Researcher: The target is the DUF7674 family protein from Enterobacterales, and its sequence is MLSDDFLMRQSLLFSLVGKALVNQLASLNHSEKSALFQHIETGMRSDNDELATAVATGLVESLVTASDENESVWKEIEAYLHVESKKHALAWKNFGQ

Researcher: The binder is a nanobody, numbered straight along its chain like the target, and it starts as QVQLVESGGGPVEAGGSLRLSCAASGRTSSPLTMAWFRQAPGKEREFLSVLAMISGRASIADSVKGRFTMSRDPAKITVYLQMNGLKPEDTAVYYCAATRKANPGLLFYPEVYDDWGQGTQVTVSS

A model of the two together, with the target as the first chain:
Amino acid sequence: MLSDDFLMRQSLLFSLVGKALVNQLASLNHSEKSALFQHIETGMRSDNDELATAVATGLVESLVTASDENESVWKEIEAYLHVESKKHALAWKNFGQ
Amino acid sequence: QVQLVESGGGPVEAGGSLRLSCAASGRTSSPLTMAWFRQAPGKEREFLSVLAMISGRASIADSVKGRFTMSRDPAKITVYLQMNGLKPEDTAVYYCAATRKANPGLLFYPEVYDDWGQGTQVTVSS
Repeated sequence: MLSDDFLMRQSLLFSLVGKALVNQLASLNHSEKSALFQHIETGMRSDNDELATAVATGLVESLVTASDENESVWKEIEAYLHVESKKHALAWKNFGQ
Repeated sequence: QVQLVESGGGPVEAGGSLRLSCAASGRTSSPLTMAWFRQAPGKEREFLSVLAMISGRASIADSVKGRFTMSRDPAKITVYLQMNGLKPEDTAVYYCAATRKANPGLLFYPEVYDDWGQGTQVTVSS
């Protein structure tokens, strides 16, 4: 399935990172969260289209999905997201509404 | 490119249900997004639903919300469209589409999709 599909493999790996971040969000301090969400935004803005796509479809979308059942967790994530990552997450959060 | 094959169409009486399937086959590149469109005679293709393949998150067009549901089989590259409460107005050719693009604001435009199935006919009699 995935050994030679770099975009799909990177997207799946990033989805695991996003799930882990949500699961451990409460154990991170403000500085750690700020640094992580800045790195997410840097990935979203990458000139490498495959990296930017994998961050968007894997990492950012998993933040939305993993927080679906907990509005307070989602609101914290939303507060830390930067411009491009927030735009993408909100599009999926609200898509079809 | 990915080959997409729709199945599950056919005649059905009004009020009935159908489940359409779309299987993606054979290539090393998997789609990140799959969608359903339909086209009635003399009309343009109409967006029905879209699903993100990694997360399983789906969205449904307002015109069919409450009646149609999109889902996927996590074990294989296959998506489904469950259609309930069918009406004669639902008569159309139903198309499956796939892309590796991530921009949700563009996913209801047919032009963003790279791969299309041949379509399956759904005919709803009164």

Modeller: Everything here is computed, not measured: a model predicts each interface, then estimates from it how binding changes.

Researcher: The first variant carries two CDR1 mutations, P to I at position 31 and L to F at position 32. Would the binder hold the target more firmly?

Modeller: No, less firmly, by prediction. In the starting design, binder L32 nestles against target L7, M8 and T57, while P31 only grazes M8. With I31 and F32 the model can't place the binder with confidence, so there are no new contacts to trust. Phenylalanine is bulkier than leucine and may fit that patch poorly, though the two mutations can't be separated. The starting design stays the current lead.

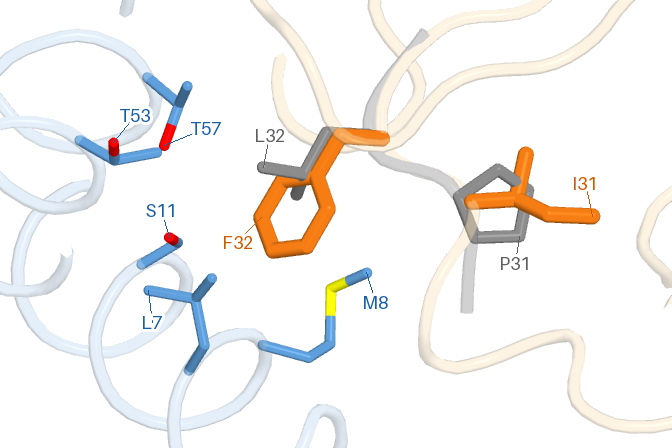
The mutations P to I at position 31 and L to F at position 32, with old side chains in gray, new ones in orange and target residues L7, M8 and T57 among those in blue. Each close-up shows one of several predicted models, with close polar atoms joined by dashes; the text follows the consensus of the predictions, so the two can differ.

Researcher: Next, two CDR3 mutations: R to L at position 100 and P to Y at position 104. Does predicted binding rise?

Modeller: No, it falls a long way. R100 forms a salt bridge with target D5 and leans on L7; P104 rests against H88 and A91. The variant yields no dependable pose. Leucine has no charge to pair with D5, which likely hurts, but Y104 may share the blame. The current lead is unchanged.

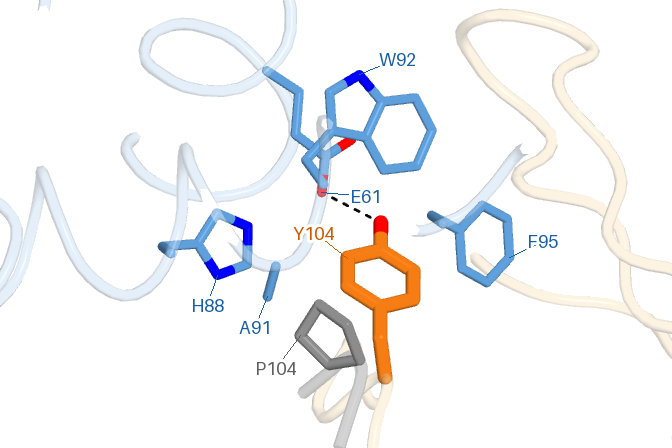
The mutation P to Y at position 104, shown near target residues H88, A91 and W92.

Researcher: Now S to A at position 29 in CDR1, with R to L at position 100 in CDR3. Does the pair help or harm binding?

Modeller: It harms it, according to the model, and plainly. S29 makes only slight contact with target D5, whereas R100 holds that same residue through a salt bridge. The altered complex isn't predicted reliably. Losing the positive charge opposite D5 is again a plausible reason, though S29 changed as well. The starting design still leads.

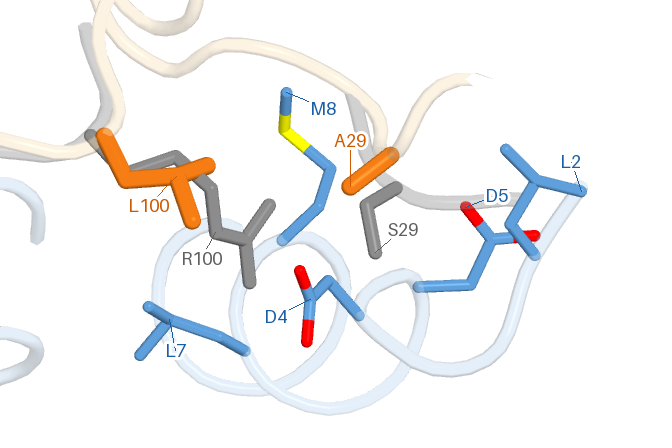
The mutations S to A at position 29 and R to L at position 100, beside target residues D5, L7 and M8.

Researcher: What's your verdict on L to A at position 32 in CDR1 plus I to L at position 54 in CDR2: a help, a hindrance or neither?

Modeller: A hindrance, and a large one in the predictions. L32 covers target L7, M8 and T57, and I54 sits against M8, S11 and L12. The model gives no trustworthy arrangement for the pair. Alanine is much smaller than leucine, so it probably leaves part of the patch uncovered; the share due to L54 is unknown. The current lead stays put.

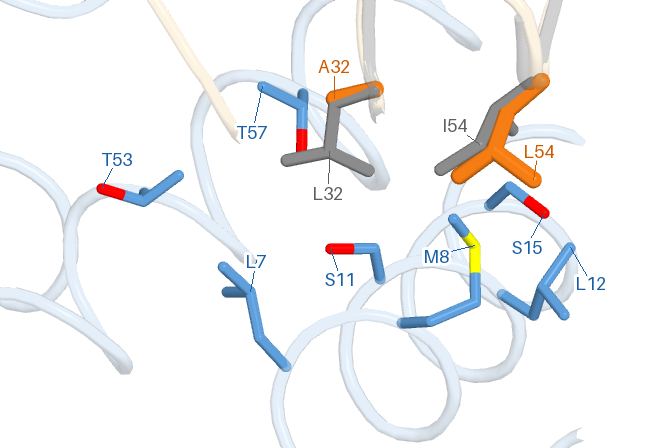
The mutations L to A at position 32 and I to L at position 54, laid onto the earlier design's pose near target residues L7, M8, S11 and L12.

Researcher: True or false: with S to E at position 29 and L to N at position 32, both in CDR1, the variant binds less tightly than the current lead?

Modeller: True, much less tightly as modelled. S29 lightly meets target D5, and L32 lies on L7, M8 and T57. No new pose is credible enough to read. E29 would bring a negative charge towards negative D5, and N32 a polar group towards greasy L7 and M8; either could contribute. Neither mutation is kept.

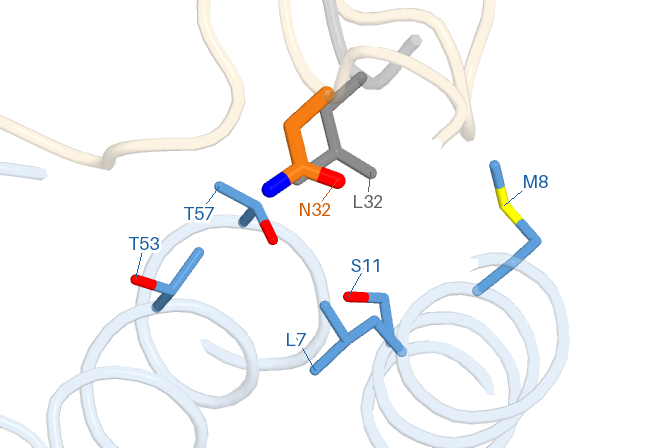
The mutation L to N at position 32, with target residues L7, M8 and T57 drawn.

Researcher: Does combining L to N at position 32 in CDR1 with P to M at position 104 in CDR3 reduce affinity?

Modeller: Yes, the predicted affinity drops sharply. L32 has its contacts with target L7, M8 and T57, and P104 its contacts with H88 and A91. Once both change, the interface can't be modelled with confidence. Polar asparagine is likely a poor match for L7 and M8, but M104's effect is hidden inside the pair. The starting design remains the current lead.

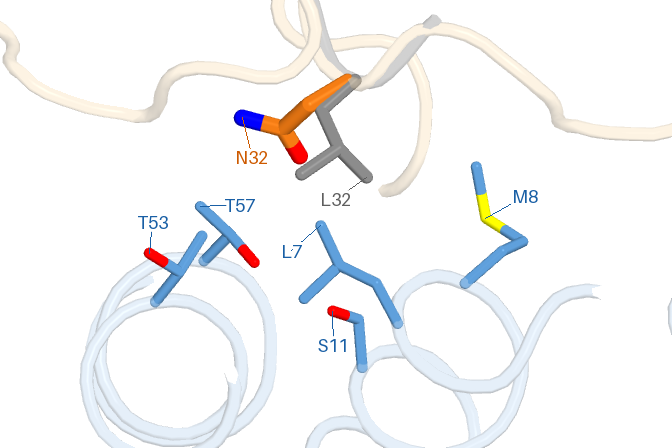
The mutation L to N at position 32, laid onto the earlier design's pose beside target residues L7, M8 and T57.

Researcher: Take S to V at position 29 in CDR1 and A to G at position 52 in CDR2. Does the binder grip more firmly?

Modeller: Yes, more firmly, by a plain predicted margin. V29 now rests against target D5, where S29 had only light contact. G52 merely brushes E61 and W92, whereas A52 sat against W92. Nearby, binder S55 gains an H-bond to E61, and R57 reaches V64. Valine's larger side chain may explain the fuller contact at 29, but the gain belongs to the pair. Both mutations carry forward in the new current lead.

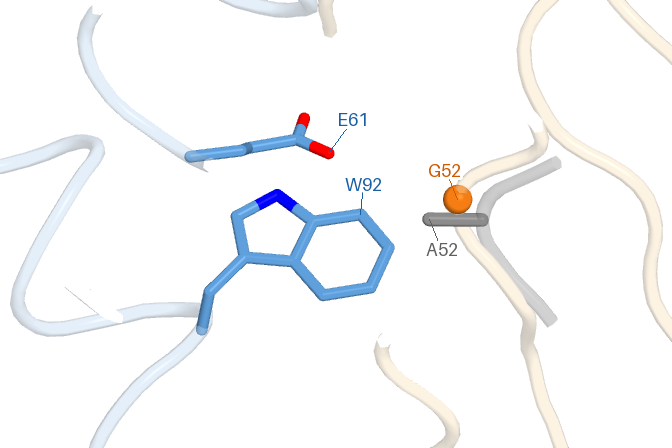
The mutation A to G at position 52, near target residues E61 and W92.

Researcher: From that lead, does binding rise with P to A at position 31 and L to W at position 32, both in CDR1?

Modeller: No, it is predicted to fall heavily. P31 has slight contact with target M8, and L32 still lies across L7, M8 and T57. The variant gives no pose worth interpreting. Tryptophan is far larger than leucine and may not fit there, although A31 came with it. The lead keeps P31 and L32.

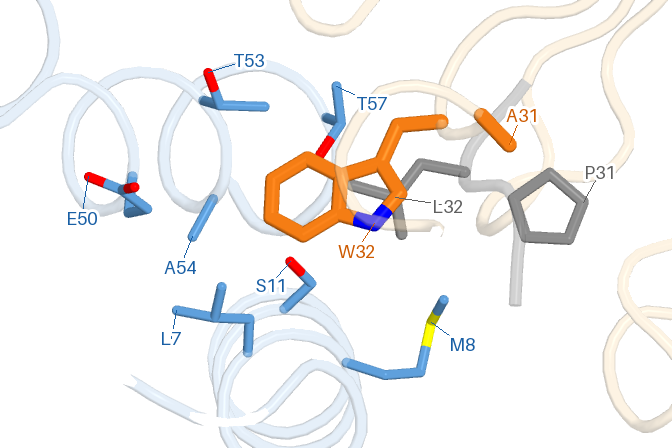
The mutations P to A at position 31 and L to W at position 32, with target residues L7, M8, T53 and T57.

Researcher: Two CDR3 mutations now: P to I at position 104 and L to I at position 107. Help or harm?

Modeller: They help, plainly, in the model's estimate. P104 touched target H88; I104 reaches M44, K87 and H88. At 107, leucine lay on W92 and F95, while isoleucine lies on A91 and W92. Binder F108 also gains A91. On the other side, V29's packing and S30's backbone H-bond, both to D5, disappear. Isoleucine's greasy side chain probably suits the broader contact at 104, but the pair shares the credit. Both mutations join the current lead.

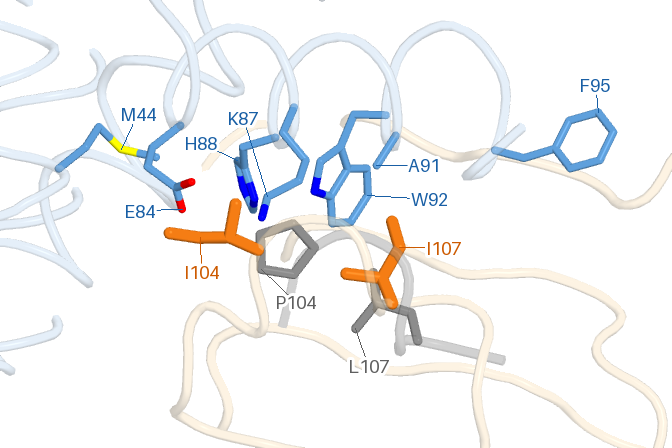
The mutations P to I at position 104 and L to I at position 107, near target residues M44, K87, H88, A91 and W92.

Researcher: Is this trio a help, a hindrance or neither: P to E at position 31 in CDR1, S to N at position 59 in CDR2 and K to P at position 101 in CDR3?

Modeller: A strong hindrance, by prediction. P31 and K101 have only slight contact, with target M8 and T53 respectively. S59 does more: its side chain H-bonds to the backbone of W92 and it lies against F95. The new complex has no reliable model. Asparagine is larger than serine and might disturb that spot, but three simultaneous changes leave the cause open. The current lead is unchanged.

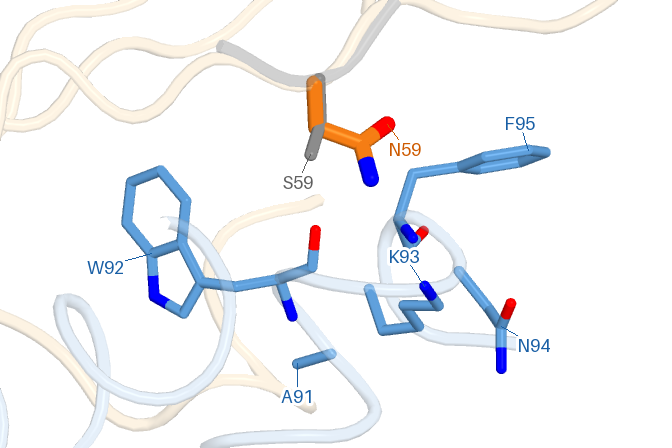
The mutation S to N at position 59, laid onto the earlier design's pose near target residues W92 and F95.

Researcher: True or false: I to L at position 54 in CDR2, with A to E at position 102 and I to A at position 104 in CDR3, binds less tightly than the lead?

Modeller: True, and the predicted loss is large. L54 keeps all of I54's contacts with target M8, S11 and L12. E102 trades A102's contact with T53 for A56 and an H-bond to H88. A104 gives up M44 and H88, keeping only faint contact with E84 and K87. Alanine's small size likely accounts for that shrinkage, though not necessarily for the whole loss. The lead retains I54, A102 and I104.

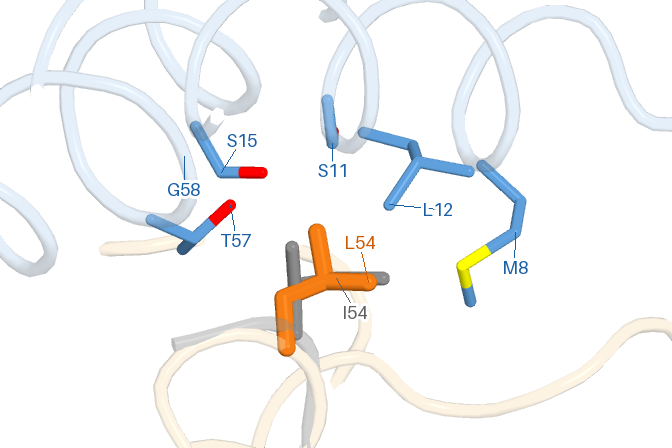
The mutation I to L at position 54, with target residues M8, S11 and L12.

Researcher: Does affinity go down with G to A at position 52 in CDR2 and G to L at position 105 in CDR3?

Modeller: Yes, far down, as computed. A52 again sits against target W92, but L105 has only a light touch on A91, where G105 lightly met K87, H88 and A91. The binder also shifts. S30 regains its backbone H-bond to D5, S55 reaches W92 and R57 reaches F95; L32 loses T57, and T33 and V50 lose W92. This mixed exchange doesn't clearly explain so large a drop. G52 and G105 stay in the lead.

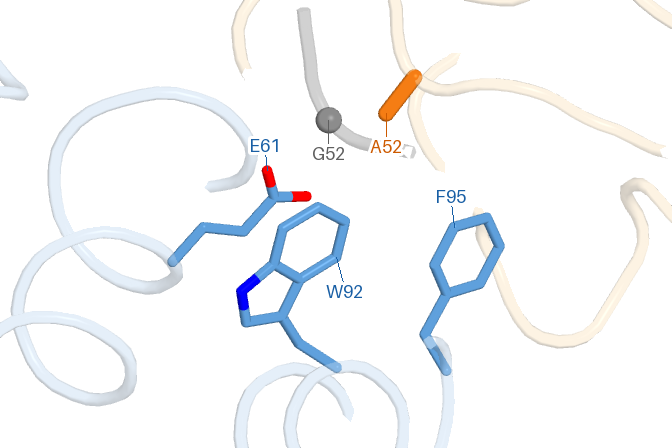
The mutation G to A at position 52, near target residues E61, W92 and F95.

Researcher: Does the binder hold on better with two CDR2 mutations, G to A at position 52 and S to R at position 55?

Modeller: No, the predicted hold is much weaker. In the lead, G52 only skims target E61 and W92, while S55 H-bonds to E61 and rests on it. The model finds no convincing pose for the pair. Arginine's positive charge should suit negative E61, so simple charge doesn't explain the result. Neither mutation enters the lead.

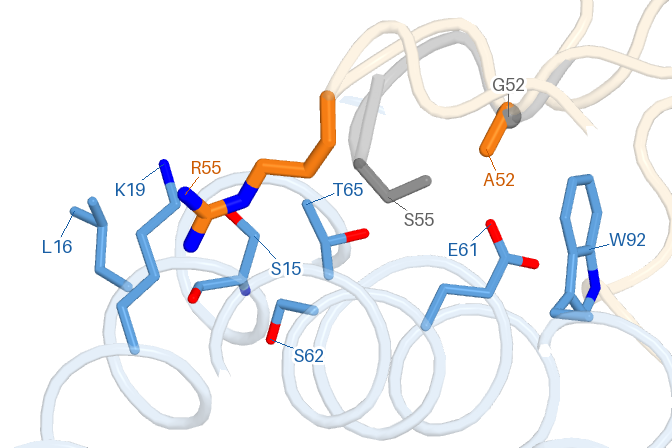
The mutations G to A at position 52 and S to R at position 55, laid onto the earlier design's pose near target residues E61, S62, T65 and W92.

Researcher: Does binding rise with P to W at position 31 in CDR1 and R to D at position 57 in CDR2?

Modeller: No, it falls steeply in the predictions. R57 forms a salt bridge with target D68, H-bonds to the backbone of W92 and lies along V64 and W92. P31 merely grazes M8. The variant's pose is too uncertain to read. Aspartate would put negative charge near negative D68, a likely source of repulsion, with W31 as a second suspect. R57 and P31 remain.

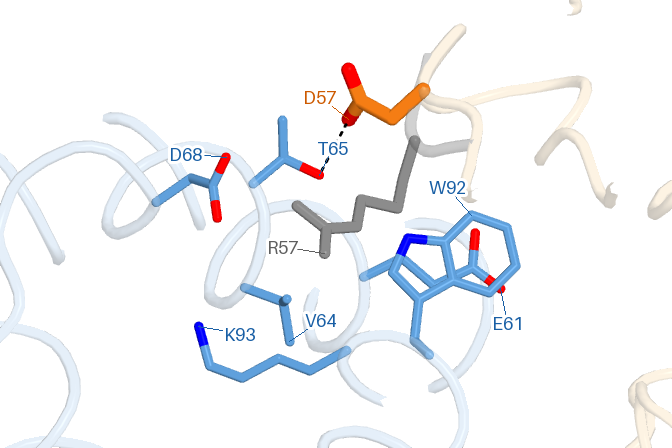
The mutation R to D at position 57, beside target residues V64, D68 and W92.

Researcher: In CDR2, does G to F at position 52 with R to T at position 57 help or harm?

Modeller: It harms binding badly, by the model's reckoning. G52 has light contact with target E61 and W92; R57 has its salt bridge with D68 and its hold on W92. No firm structure emerges for the variant. Threonine can't replace arginine's charge, which probably matters, but bulky F52 could also be at fault. The current lead stands.

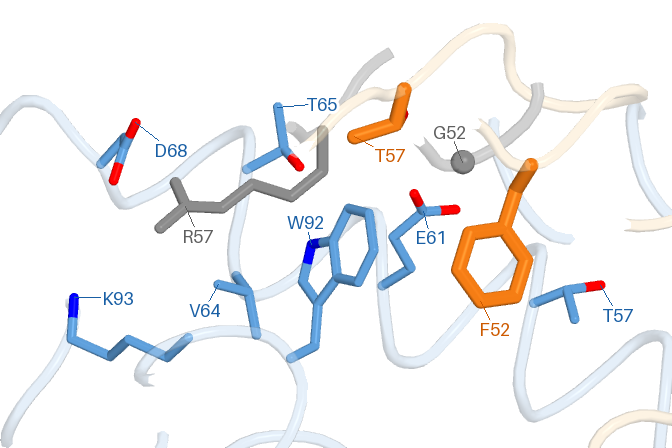
The mutations G to F at position 52 and R to T at position 57, near target residues E61, V64, D68 and W92.

Researcher: And two CDR3 mutations, A to F at position 102 and I to L at position 107: a help, a hindrance or neither?

Modeller: A large hindrance, as predicted, despite many new contacts. F102 spreads over target T53, A56, T57 and H88 and adds a backbone H-bond to W92. I104 gains A91 and W92, and S30 gains M8. In return, L107 barely meets W92, L32 loses T57, T33 loses W92, and S59 loses its H-bond to the W92 backbone. Contacts alone don't settle why the balance is so poor. The lead keeps A102 and I107.

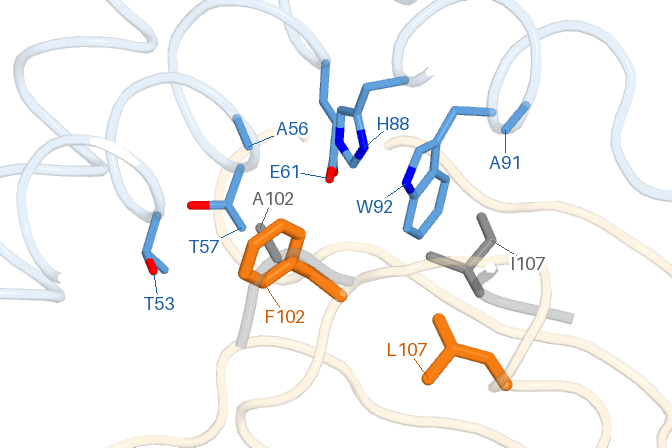
The mutations A to F at position 102 and I to L at position 107, with target residues T53, A56, T57, H88 and W92.

Researcher: True or false: I to S at position 54 in CDR2 with A to H at position 102 in CDR3 binds less tightly than the lead?

Modeller: True, plainly less tightly in the model. S54 gains an H-bond to target S11 and still touches S11 and L12, but M8 is lost. H102 adds A52 and A56 to its T53 contact, plus an H-bond to T53. S30 recovers its backbone H-bond to D5, while F108 loses A91. Serine is smaller and more polar than isoleucine, so it likely covers the greasy patch less well; H102's part is unresolved. The lead is unchanged.

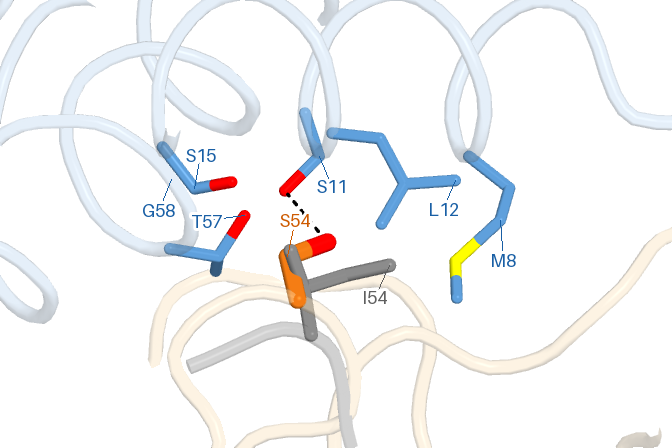
The mutation I to S at position 54, near target residues M8, S11 and L12.

Researcher: Does affinity drop with G to A at position 52 and S to R at position 55 in CDR2, plus I to L at position 107 in CDR3?

Modeller: No, predicted affinity plainly rises. R55 forms a salt bridge and H-bond with target E61, H-bonds to S15 and the T57 backbone, and lies against E61, S62, T65 and W92. A52 sits on W92; L107 only lightly meets F95. The binder shifts, restoring V29 and S30 to D5 and bringing R57 to F95, while L32 loses T57 and T33 and V50 lose W92. Arginine's charge and length plausibly suit this site. The same A52 and R55 pair did far worse with I107, so L107 matters in this setting, though its few contacts don't show why. All three mutations carry forward.

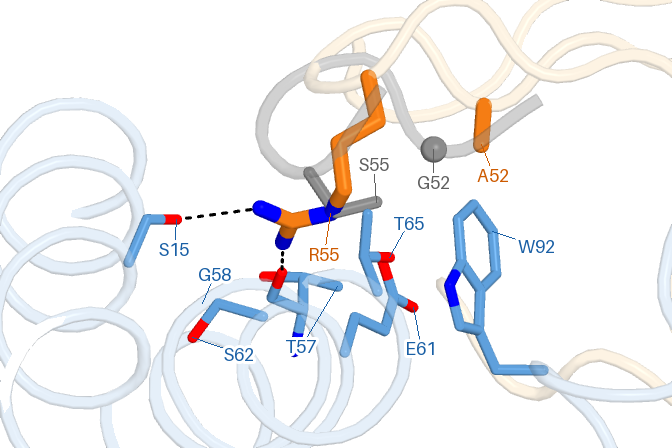
The mutations G to A at position 52 and S to R at position 55, near target residues S15, T57, E61, S62, T65 and W92.

Researcher: Which design is best overall?

Modeller: This last lead. It is predicted to bind far better than the start, from which it differs by V29, R55 and I104; positions 52 and 107 are back to A and L. Its sequence is QVQLVESGGGPVEAGGSLRLSCAASGRTVSPLTMAWFRQAPGKEREFLSVLAMIRGRASIADSVKGRFTMSRDPAKITVYLQMNGLKPEDTAVYYCAATRKANIGLLFYPEVYDDWGQGTQVTVSS

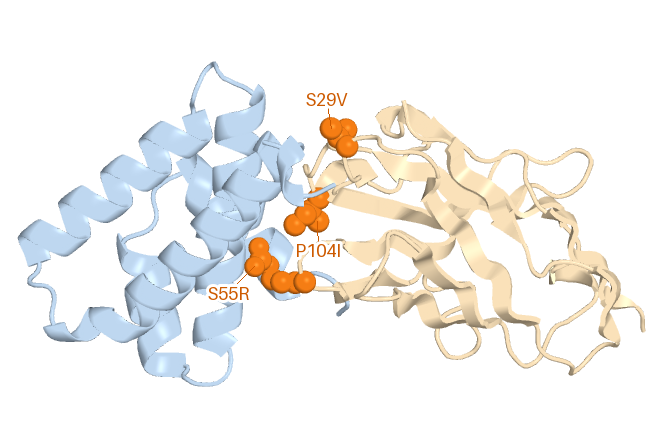
The whole final complex, with the target in pale blue, the binder in pale orange and the side chains that differ from the start as orange spheres.

Researcher: So what does this target want from a binder?

Modeller: The predictions favor greasy side chains over target L7 and M8: leucine at 32 and isoleucine at 54. F, W, A and N at 32, and L and S at 54, all sit in losing variants, though always alongside other mutations. They also favor positive charge opposite the target's acids: R100 for D5, R57 for D68 and R55 for E61. R55 comes with a condition, since it succeeds beside A52 only once L107 is present.

At 104, isoleucine belongs to a winning pair and in the final design meets H88, A91, W92 and F95; Y, M and A appear only in losing combinations. At 29, valine is favored over A or E, with the same doubt about partners. Position 52 seems to want something small: G and A both occur in improved designs, F only in a poor one.

What to avoid is negative charge near D5 or D68, polar groups against L7 and M8, and, more tentatively, replacing A102, since E, F and H there all accompany losses. F102 also warns against counting contacts: it gains many, yet its variant is predicted to bind far worse.